Biochemist: Our target is peptide chain release factor 3 C-terminal domain-containing protein: MPSFSPELFAYLKSTDPSQYKNFKKGVSELQEEGAVQILQSLDESKRDPILAAVGQLQFEVVQYRLQEEYGVETRLEPLGFSLARWVVEGWDALEKAGRLFNTVVVKDRWDAPVLLFKNQWNLEQVAGDCPDLKLSAIAIPPSL

The starting binder is a nanobody: EVQLVESGGGLVQAGGSLRLSCVASGIQVYIVKLAWYRQPPGNERDWVATIKREKIEYADSVKGRFTVSRDNAKNTLYLQMNSLEPEDTATYYCWDDARKIWGQGTLVTVSS

Co-folded model of the target and the binder:
């Protein structure tokens, strides 16, 4: 599991729809290894996984491995975010917090809420507006 | 400020269908617990359905005829009403459970 907060985000898209099963398998297996973190948009029409990484090299490694190990060619569509924070107390805490300006809500592999911020200023504004909202820079695996 | 704005009400014949919309601002429809209620003329508001994230519940009186859905990109909650009966005549309201906020309502009239 990654020990650092991701700072780069992009949709990962298969360039060939006929390889979608291999694409999903490859992404799932690379995530299980800890090669990358995967986030998902709340918009049901956007099914492409969001890759979350600490640096560009992780994206390049993931794309290389998907091509070489799974035969899937991909492309990245970068997102304009630079920080992610996990909502420690989950969806109910977000419901209570209300509107979060300039913030996108996504979910992780465990269906937990994650906030994406454009920059540190945006994060500080949200933290100030919602002081009771507990945020973690690192994913929170579910309890056993 | 949270606002809920219902629309789509109107006059429809028994057996007909109608789709109501509730456009939300100040909240995200995926995150919050939202509900549809209805108030028949001269009566109290009755619960119709509730949605929170992936869980949807319906009142027994509307199960199989009404379907709740949402469009997260448009931040809109829908109520699809099929096989309408005169007893479904009411003003329909969208409700934010956490904030105890109602929309303005939209009138549905089902004629026999």
């Amino acid at each position: 599991m990654p020990s650092f907060s991701p700072e780069l985000f992009a949709y990962l898209k298969s360039t060939d729809p006929s390889q979608y099963k291999n694409f999903k398998k490859g992404v799932s297996e690379l995530q299980e290894e800890g090669a990358v973190q995967i986030l998902q948009s709340l918009d049901e029409s956007k099914r492409d996984p969001i890759l979350a990484a600490v640096g560009q090299l992780q994206f390049e490694v993931v794309q290389y491995r998907l091509q070489e190990e799974y035969g899937v060619e991909t492309r990245l569509e970068p997102l304009g975010f630079s920080l992610a924070r996990w909502v420690v107390e989950g969806w109910d805490a977000l419901e209570k917090a209300g509107r979060l300006f300039n913030t996108v809500v996504v979910k992780d592999r465990w269906d937990a809420p994650v906030l994406l911020f454009k920059n540190q200023w945006n994060l500080e504004q949200v933290a100030g507006d919602c002081p009771d909202l507990k945020l973690s820079a690192i994913a929170i695996p579910p309890s056993l | 400020e949270v606002q809920l704005v219902e629309s789509g009400g109107g006059l429809v014949q028994a057996g007909g269908s109608l789709r109501l919309s509730c456009v939300a601002s100040g909240i995200q429809v995926y995150i919050v617990k939202l509900a549809w209620y209805r108030q028949p003329p001269g009566n109290e508001r009755d619960w119709v359905a509730t949605i929170k994230r992936e869980k949807i519940e319906y009142a027994d009186s509307v199960k199989g005829r009404f379907t709740v859905s949402r469009d997260n990109a448009k931040n809109t909650l829908y109520l699809q009403m099929n096989s309408l009966e005169p007893e479904d005549t009411a003003t329909y309201y969208c409700w934010d459970d956490a904030r105890k906020i109602w929309g303005q309502g939209t009138l549905v009239t089902v004629s026999s």

How does it sit?

Structural biologist: All structures and effects on binding here are computed estimates, not measurements. With each chain numbered sequentially, CDR1 residues Tyr30 and Ile31 cover a hydrophobic patch formed by target Leu42, Trp91, Leu94 and Val105. Target Glu95 touches binder Ile31 and Val32 and hydrogen-bonds with the binder's Lys33 backbone, while its own backbone bonds with CDR3's Arg99. In CDR2, Lys52 forms salt bridges with target Asp92 and Glu95, and Arg53 leans on target Trp91. Framework residues Asn72 and Ala73 meet the target's Leu42–Glu44 loop.

Biochemist: In the first round, would the binder's Arg99→Gly variant bind less well than the starting design?

Structural biologist: Yes, it is predicted to bind less well. Arginine hydrogen-bonds to the backbone of target Glu95, which glycine has no side chain to reach, and the variant cannot be placed reliably. The starting design remains the template, the best so far, on which each mutation is made.

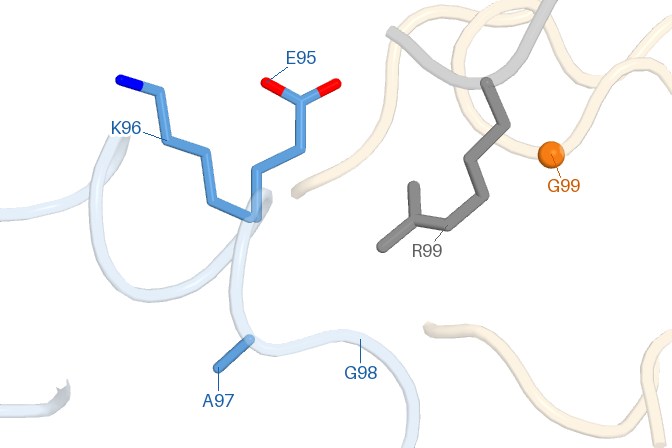
Binder Arg99→Gly, with the old side chain gray, the new residue orange, and target Glu95, Lys96, Ala97 and Gly98 blue. Throughout, dashed lines are the polar contacts of just the one model drawn; the text goes by what most predictions agree on, which may be fewer bonds.

Biochemist: Does Val32→Ile make a better or a worse binder?

Structural biologist: Neither; predicted binding stays comparable, so valine stays. Both side chains touch target Glu95. Binder Ile27 and Gln28 gain contacts with target Gly98 and Val105 respectively, perhaps offsetting those binder Ile31 loses with target Glu95 and Val105.

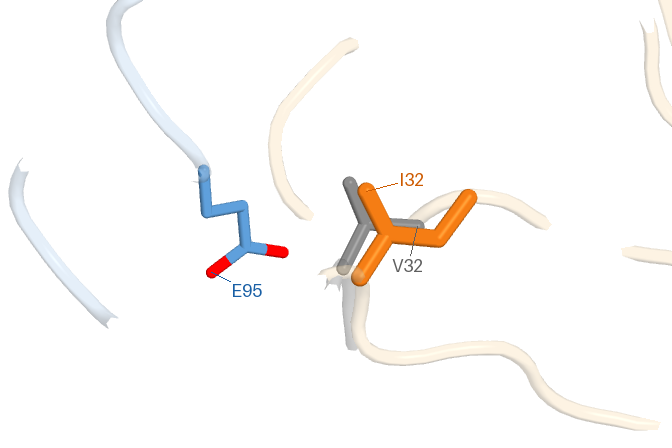
Val32→Ile beside target Glu95.

Biochemist: Does Ile31→Leu enhance binding?

Structural biologist: No, it reduces predicted binding. Isoleucine nestles among target Trp91, Leu94, Glu95 and Val105, whereas the leucine variant has no dependable placement. Since the two are isomers, I infer that side-chain shape matters here.

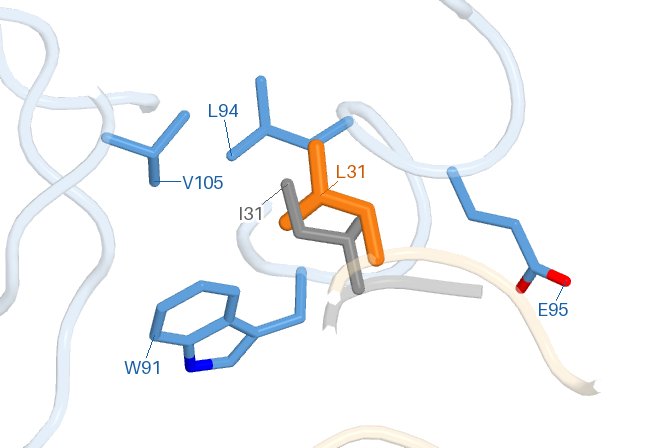
Ile31→Leu with target Trp91, Leu94, Glu95 and Val105.

Biochemist: How would you characterise the effect of Tyr30→Met?

Structural biologist: Favourable: modelled binding improves, and this becomes the template. Tyrosine touches target Leu42 and Trp91, methionine only Leu42. Binder Gln28 gains a hydrogen bond to the target's Gly98 backbone and binder Glu54 a salt bridge with target Lys107, while binder Asn72 loses its bond to the Leu42 backbone. A slimmer, flexible side chain may let the neighbouring loops settle better.

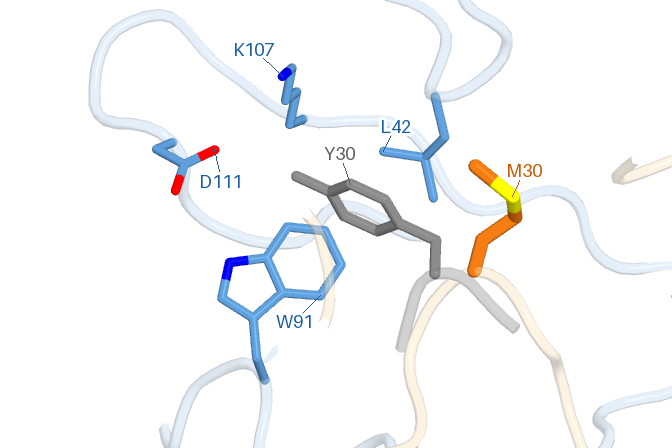
Tyr30→Met with target Leu42, Trp91, Lys107 and Asp111.

Biochemist: Does Arg53→Lys lose or gain affinity relative to this new template?

Structural biologist: It loses predicted affinity. Arginine rests on target Trp91 and pairs with target Asp111, though close to the target's positive Lys107. Lysine keeps both favourable contacts, but the binder shifts. Its Ile56 and Arg70 reach target Glu44 and Leu42, while its Lys52 salt bridges and Lys33 backbone bond disappear. Arginine's flat guanidinium group may help set the orientation.

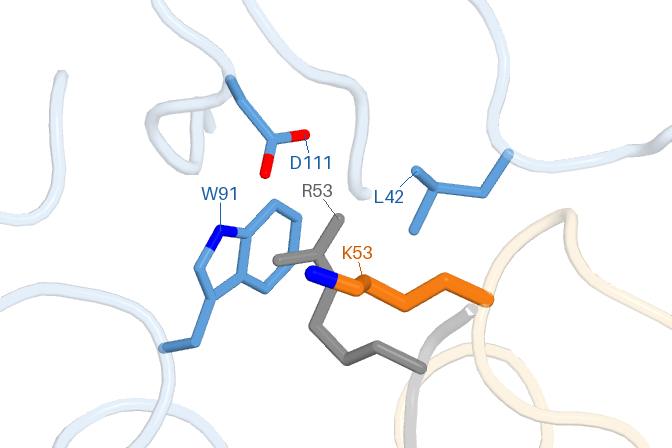
Arg53→Lys with target Leu42, Trp91 and Asp111.

Biochemist: What's the verdict on Val32→Ile, now alongside Met30?

Structural biologist: Unfavourable, with weaker computed binding. Either residue still touches target Glu95, but binder Gln28 loses its bond to target Gly98, and binder Ile31 leaves target Trp91. Whether the extra methyl group is tolerated apparently depends on the surrounding loop.

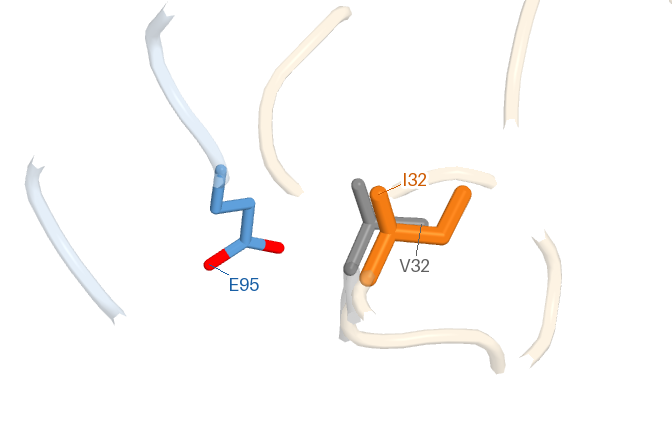
Val32→Ile next to target Glu95.

Biochemist: Would Arg53→Ser bind less well than the template?

Structural biologist: Yes, far less well in the prediction. No trustworthy binding geometry emerges. Serine is short and uncharged, so it presumably replaces neither arginine's packing against target Trp91 nor its salt bridge with target Asp111.

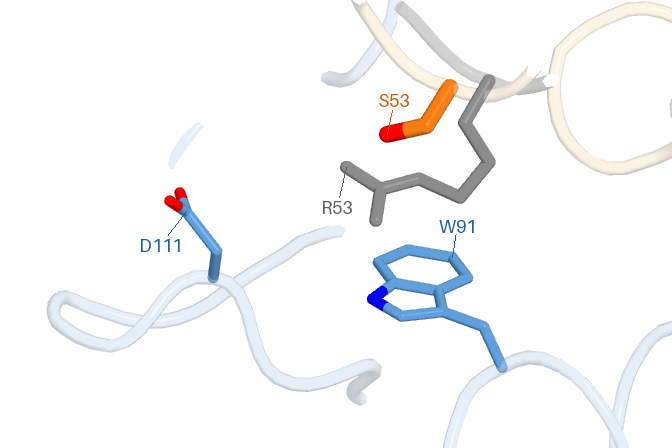
Arg53→Ser with target Trp91 and Asp111.

Biochemist: Is the binder better or worse with Gln28→Ile?

Structural biologist: It is predicted to be worse. Glutamine bonds to the target's Gly98 backbone and touches the target's Arg99. Isoleucine instead meets target Leu94 and Val105, and binder Ile31 loses its own Val105 contact. The branched side chain may compete with that neighbour while giving up a hydrogen bond.

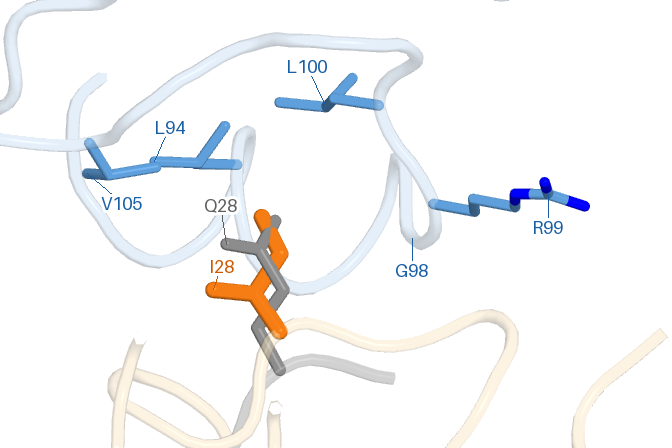
Gln28→Ile with target Leu94, Gly98, Arg99, Leu100 and Val105.

Biochemist: Does the binder's Arg99→Asp enhance binding?

Structural biologist: No, modelled binding falls. The bond to the target's Glu95 backbone goes, and aspartate finds no lasting partner. The binder shifts, gaining contacts with target Asp43, Gly98 and Lys107 but losing its Lys33 backbone bond and Lys52 salt bridges. A negative charge probably sits poorly near Glu95.

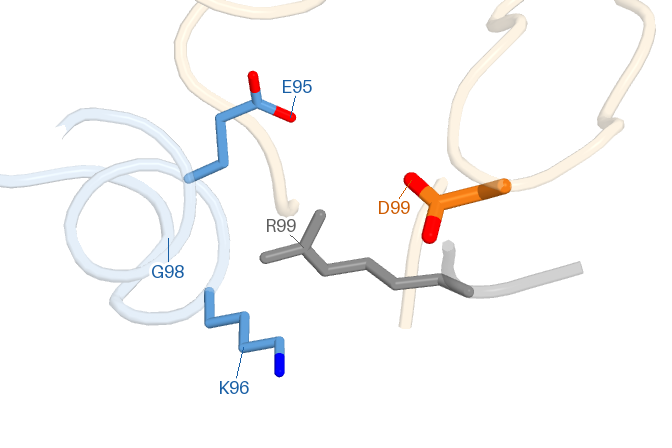
Binder Arg99→Asp with target Glu95, Lys96 and Gly98.

Biochemist: Characterise the effect of Arg99→Glu at the same position.

Structural biologist: Unfavourable: predicted binding suffers. The longer acid also forms no stable contact in place of arginine's hydrogen bond. The binder moves, bringing its Ile56 and Arg70 to target Glu44 and Leu42 and losing the same Lys33 and Lys52 interactions. Glycine and both acids lack arginine's side-chain donors, which may be their shared problem.

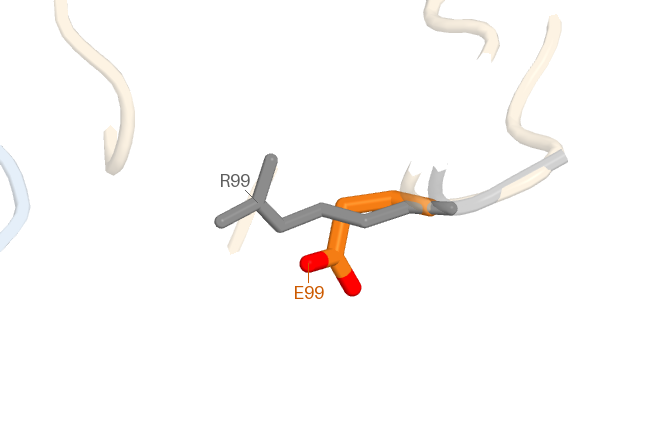
Binder Arg99→Glu, with the old binder laid onto the new pose and no target residue near enough to draw.

Biochemist: Does Arg53→Met gain or lose affinity?

Structural biologist: It loses a great deal of predicted affinity, and where the binder sits becomes uncertain. Methionine could in principle cover target Trp91, but cannot form arginine's salt bridge with target Asp111. Since lysine costs less than serine or methionine, positive charge seems important here.

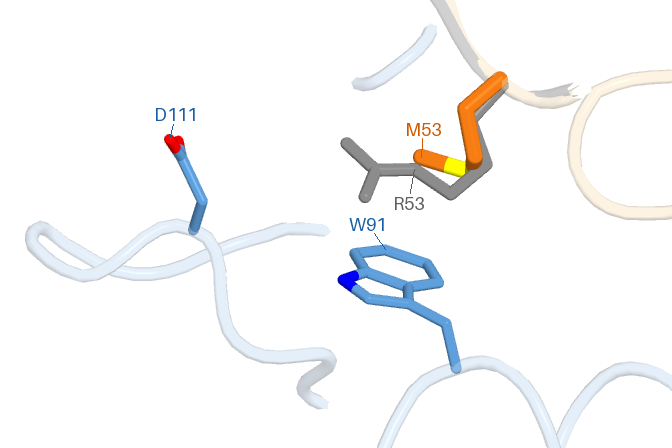
Arg53→Met with target Trp91 and Asp111.

Biochemist: What's the verdict on Lys52→Gln?

Structural biologist: Unfavourable, with weaker binding expected. Lysine bridges target Asp92 and Glu95, while neutral glutamine holds nothing consistently, and the binder's Lys33 backbone bond also goes. New contacts from binder Met30, Ile56 and Arg70 to the target's Leu42–Glu44 loop apparently cannot compensate.

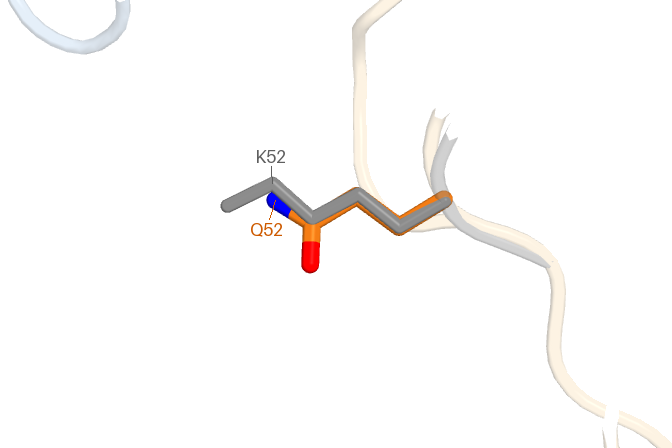
Lys52→Gln, with the old binder superimposed on the new pose and no target residue close enough to show.

Biochemist: Would Gln28→Met bind less well than the template, which still carries only Tyr30→Met?

Structural biologist: No, it is predicted to bind better, and Met28 joins the template. It gives up the hydrogen bond to target Gly98, keeps touching target Arg99, and adds target Leu94 and Leu100. Isoleucine is hydrophobic too, so methionine's advantage probably lies in its unbranched, flexible reach.

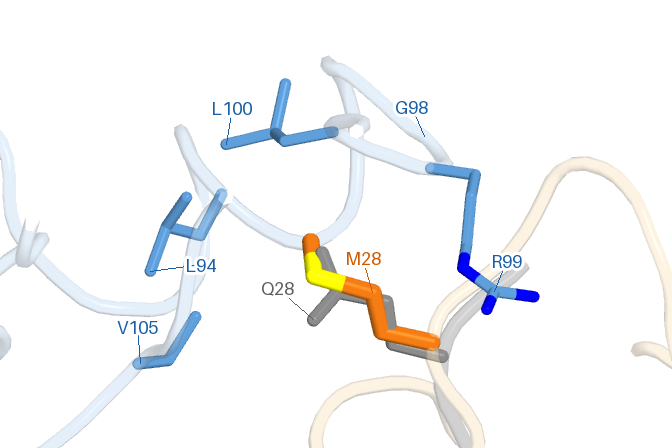
Gln28→Met with target Leu94, Gly98, Arg99, Leu100 and Val105.

Biochemist: Does Ala98→Leu make that binder better or worse?

Structural biologist: Better, by the prediction, so Leu98 is carried forward. Alanine only grazes target Glu95, whereas leucine lies against both Glu95 and Lys96 on the target helix, plausibly covering the nonpolar stems of these charged residues. Binder Asn72 also gains contact with target Asp43.

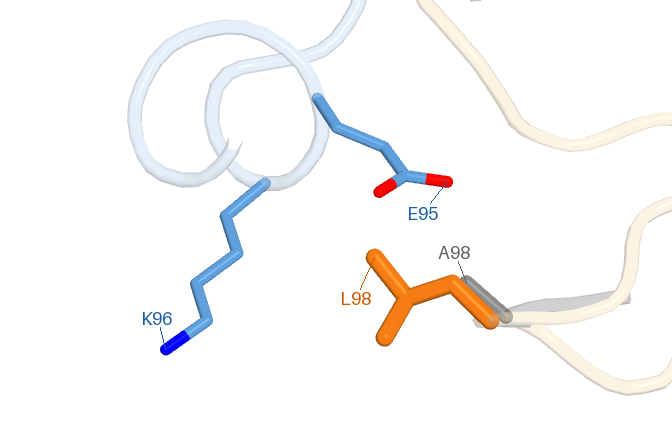
Ala98→Leu with target Glu95 and Lys96.

Biochemist: Does Lys52→Leu enhance binding in this round?

Structural biologist: No, it reduces computed binding. Leucine cannot pair with target Asp92 and Glu95 as lysine does, and finds no persistent contact. Binder Arg53 also loses target Asp111, and binder Asn72 loses target Asp43. As with glutamine, the missing charge is the likely cause.

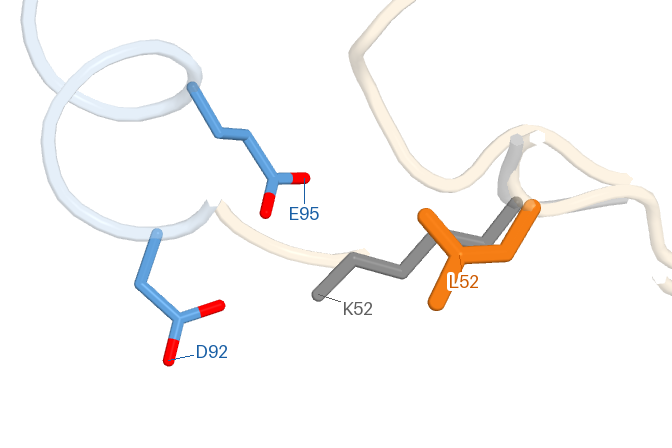
Lys52→Leu with target Asp92 and Glu95.

Biochemist: Which design is best overall?

Structural biologist: The one combining Tyr30→Met, Gln28→Met and Ala98→Leu, which has a confidently modelled interface and is predicted to bind far better than the start: EVQLVESGGGLVQAGGSLRLSCVASGIMVMIVKLAWYRQPPGNERDWVATIKREKIEYADSVKGRFTVSRDNAKNTLYLQMNSLEPEDTATYYCWDDLRKIWGQGTLVTVSS

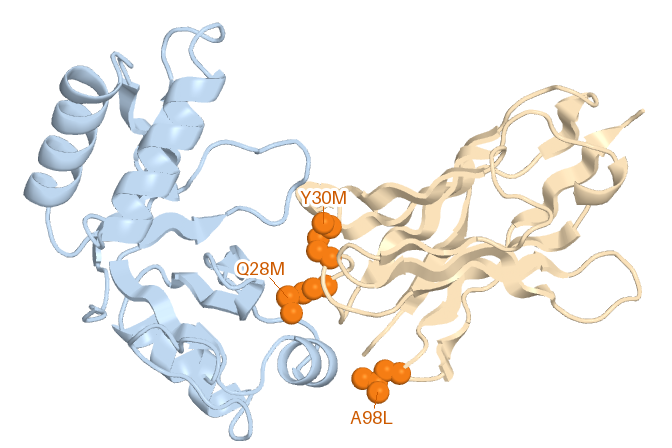
The final complex, with the target pale blue, the binder pale orange and side chains differing from the start as orange spheres.

Biochemist: What does this target want from a binder?

Structural biologist: The predictions favour a grip centred on target Glu95, using the binder's positive Lys52, the Lys33 backbone and Arg99 as a hydrogen-bond donor. They also favour arginine at binder position 53, against target Trp91 and Asp111, beside a salt bridge from binder Glu54 to target Lys107. Around these, the binder does best with hydrophobic side chains of particular shapes: flexible methionines at 28 and 30, isoleucine at 31, valine at 32 and leucine at 98.

They argue against removing the positive charge at binder positions 52, 53 or 99, and against isoleucine at 28. Even conservative swaps, such as leucine at 31, isoleucine at 32 or lysine at 53, can weaken predicted binding.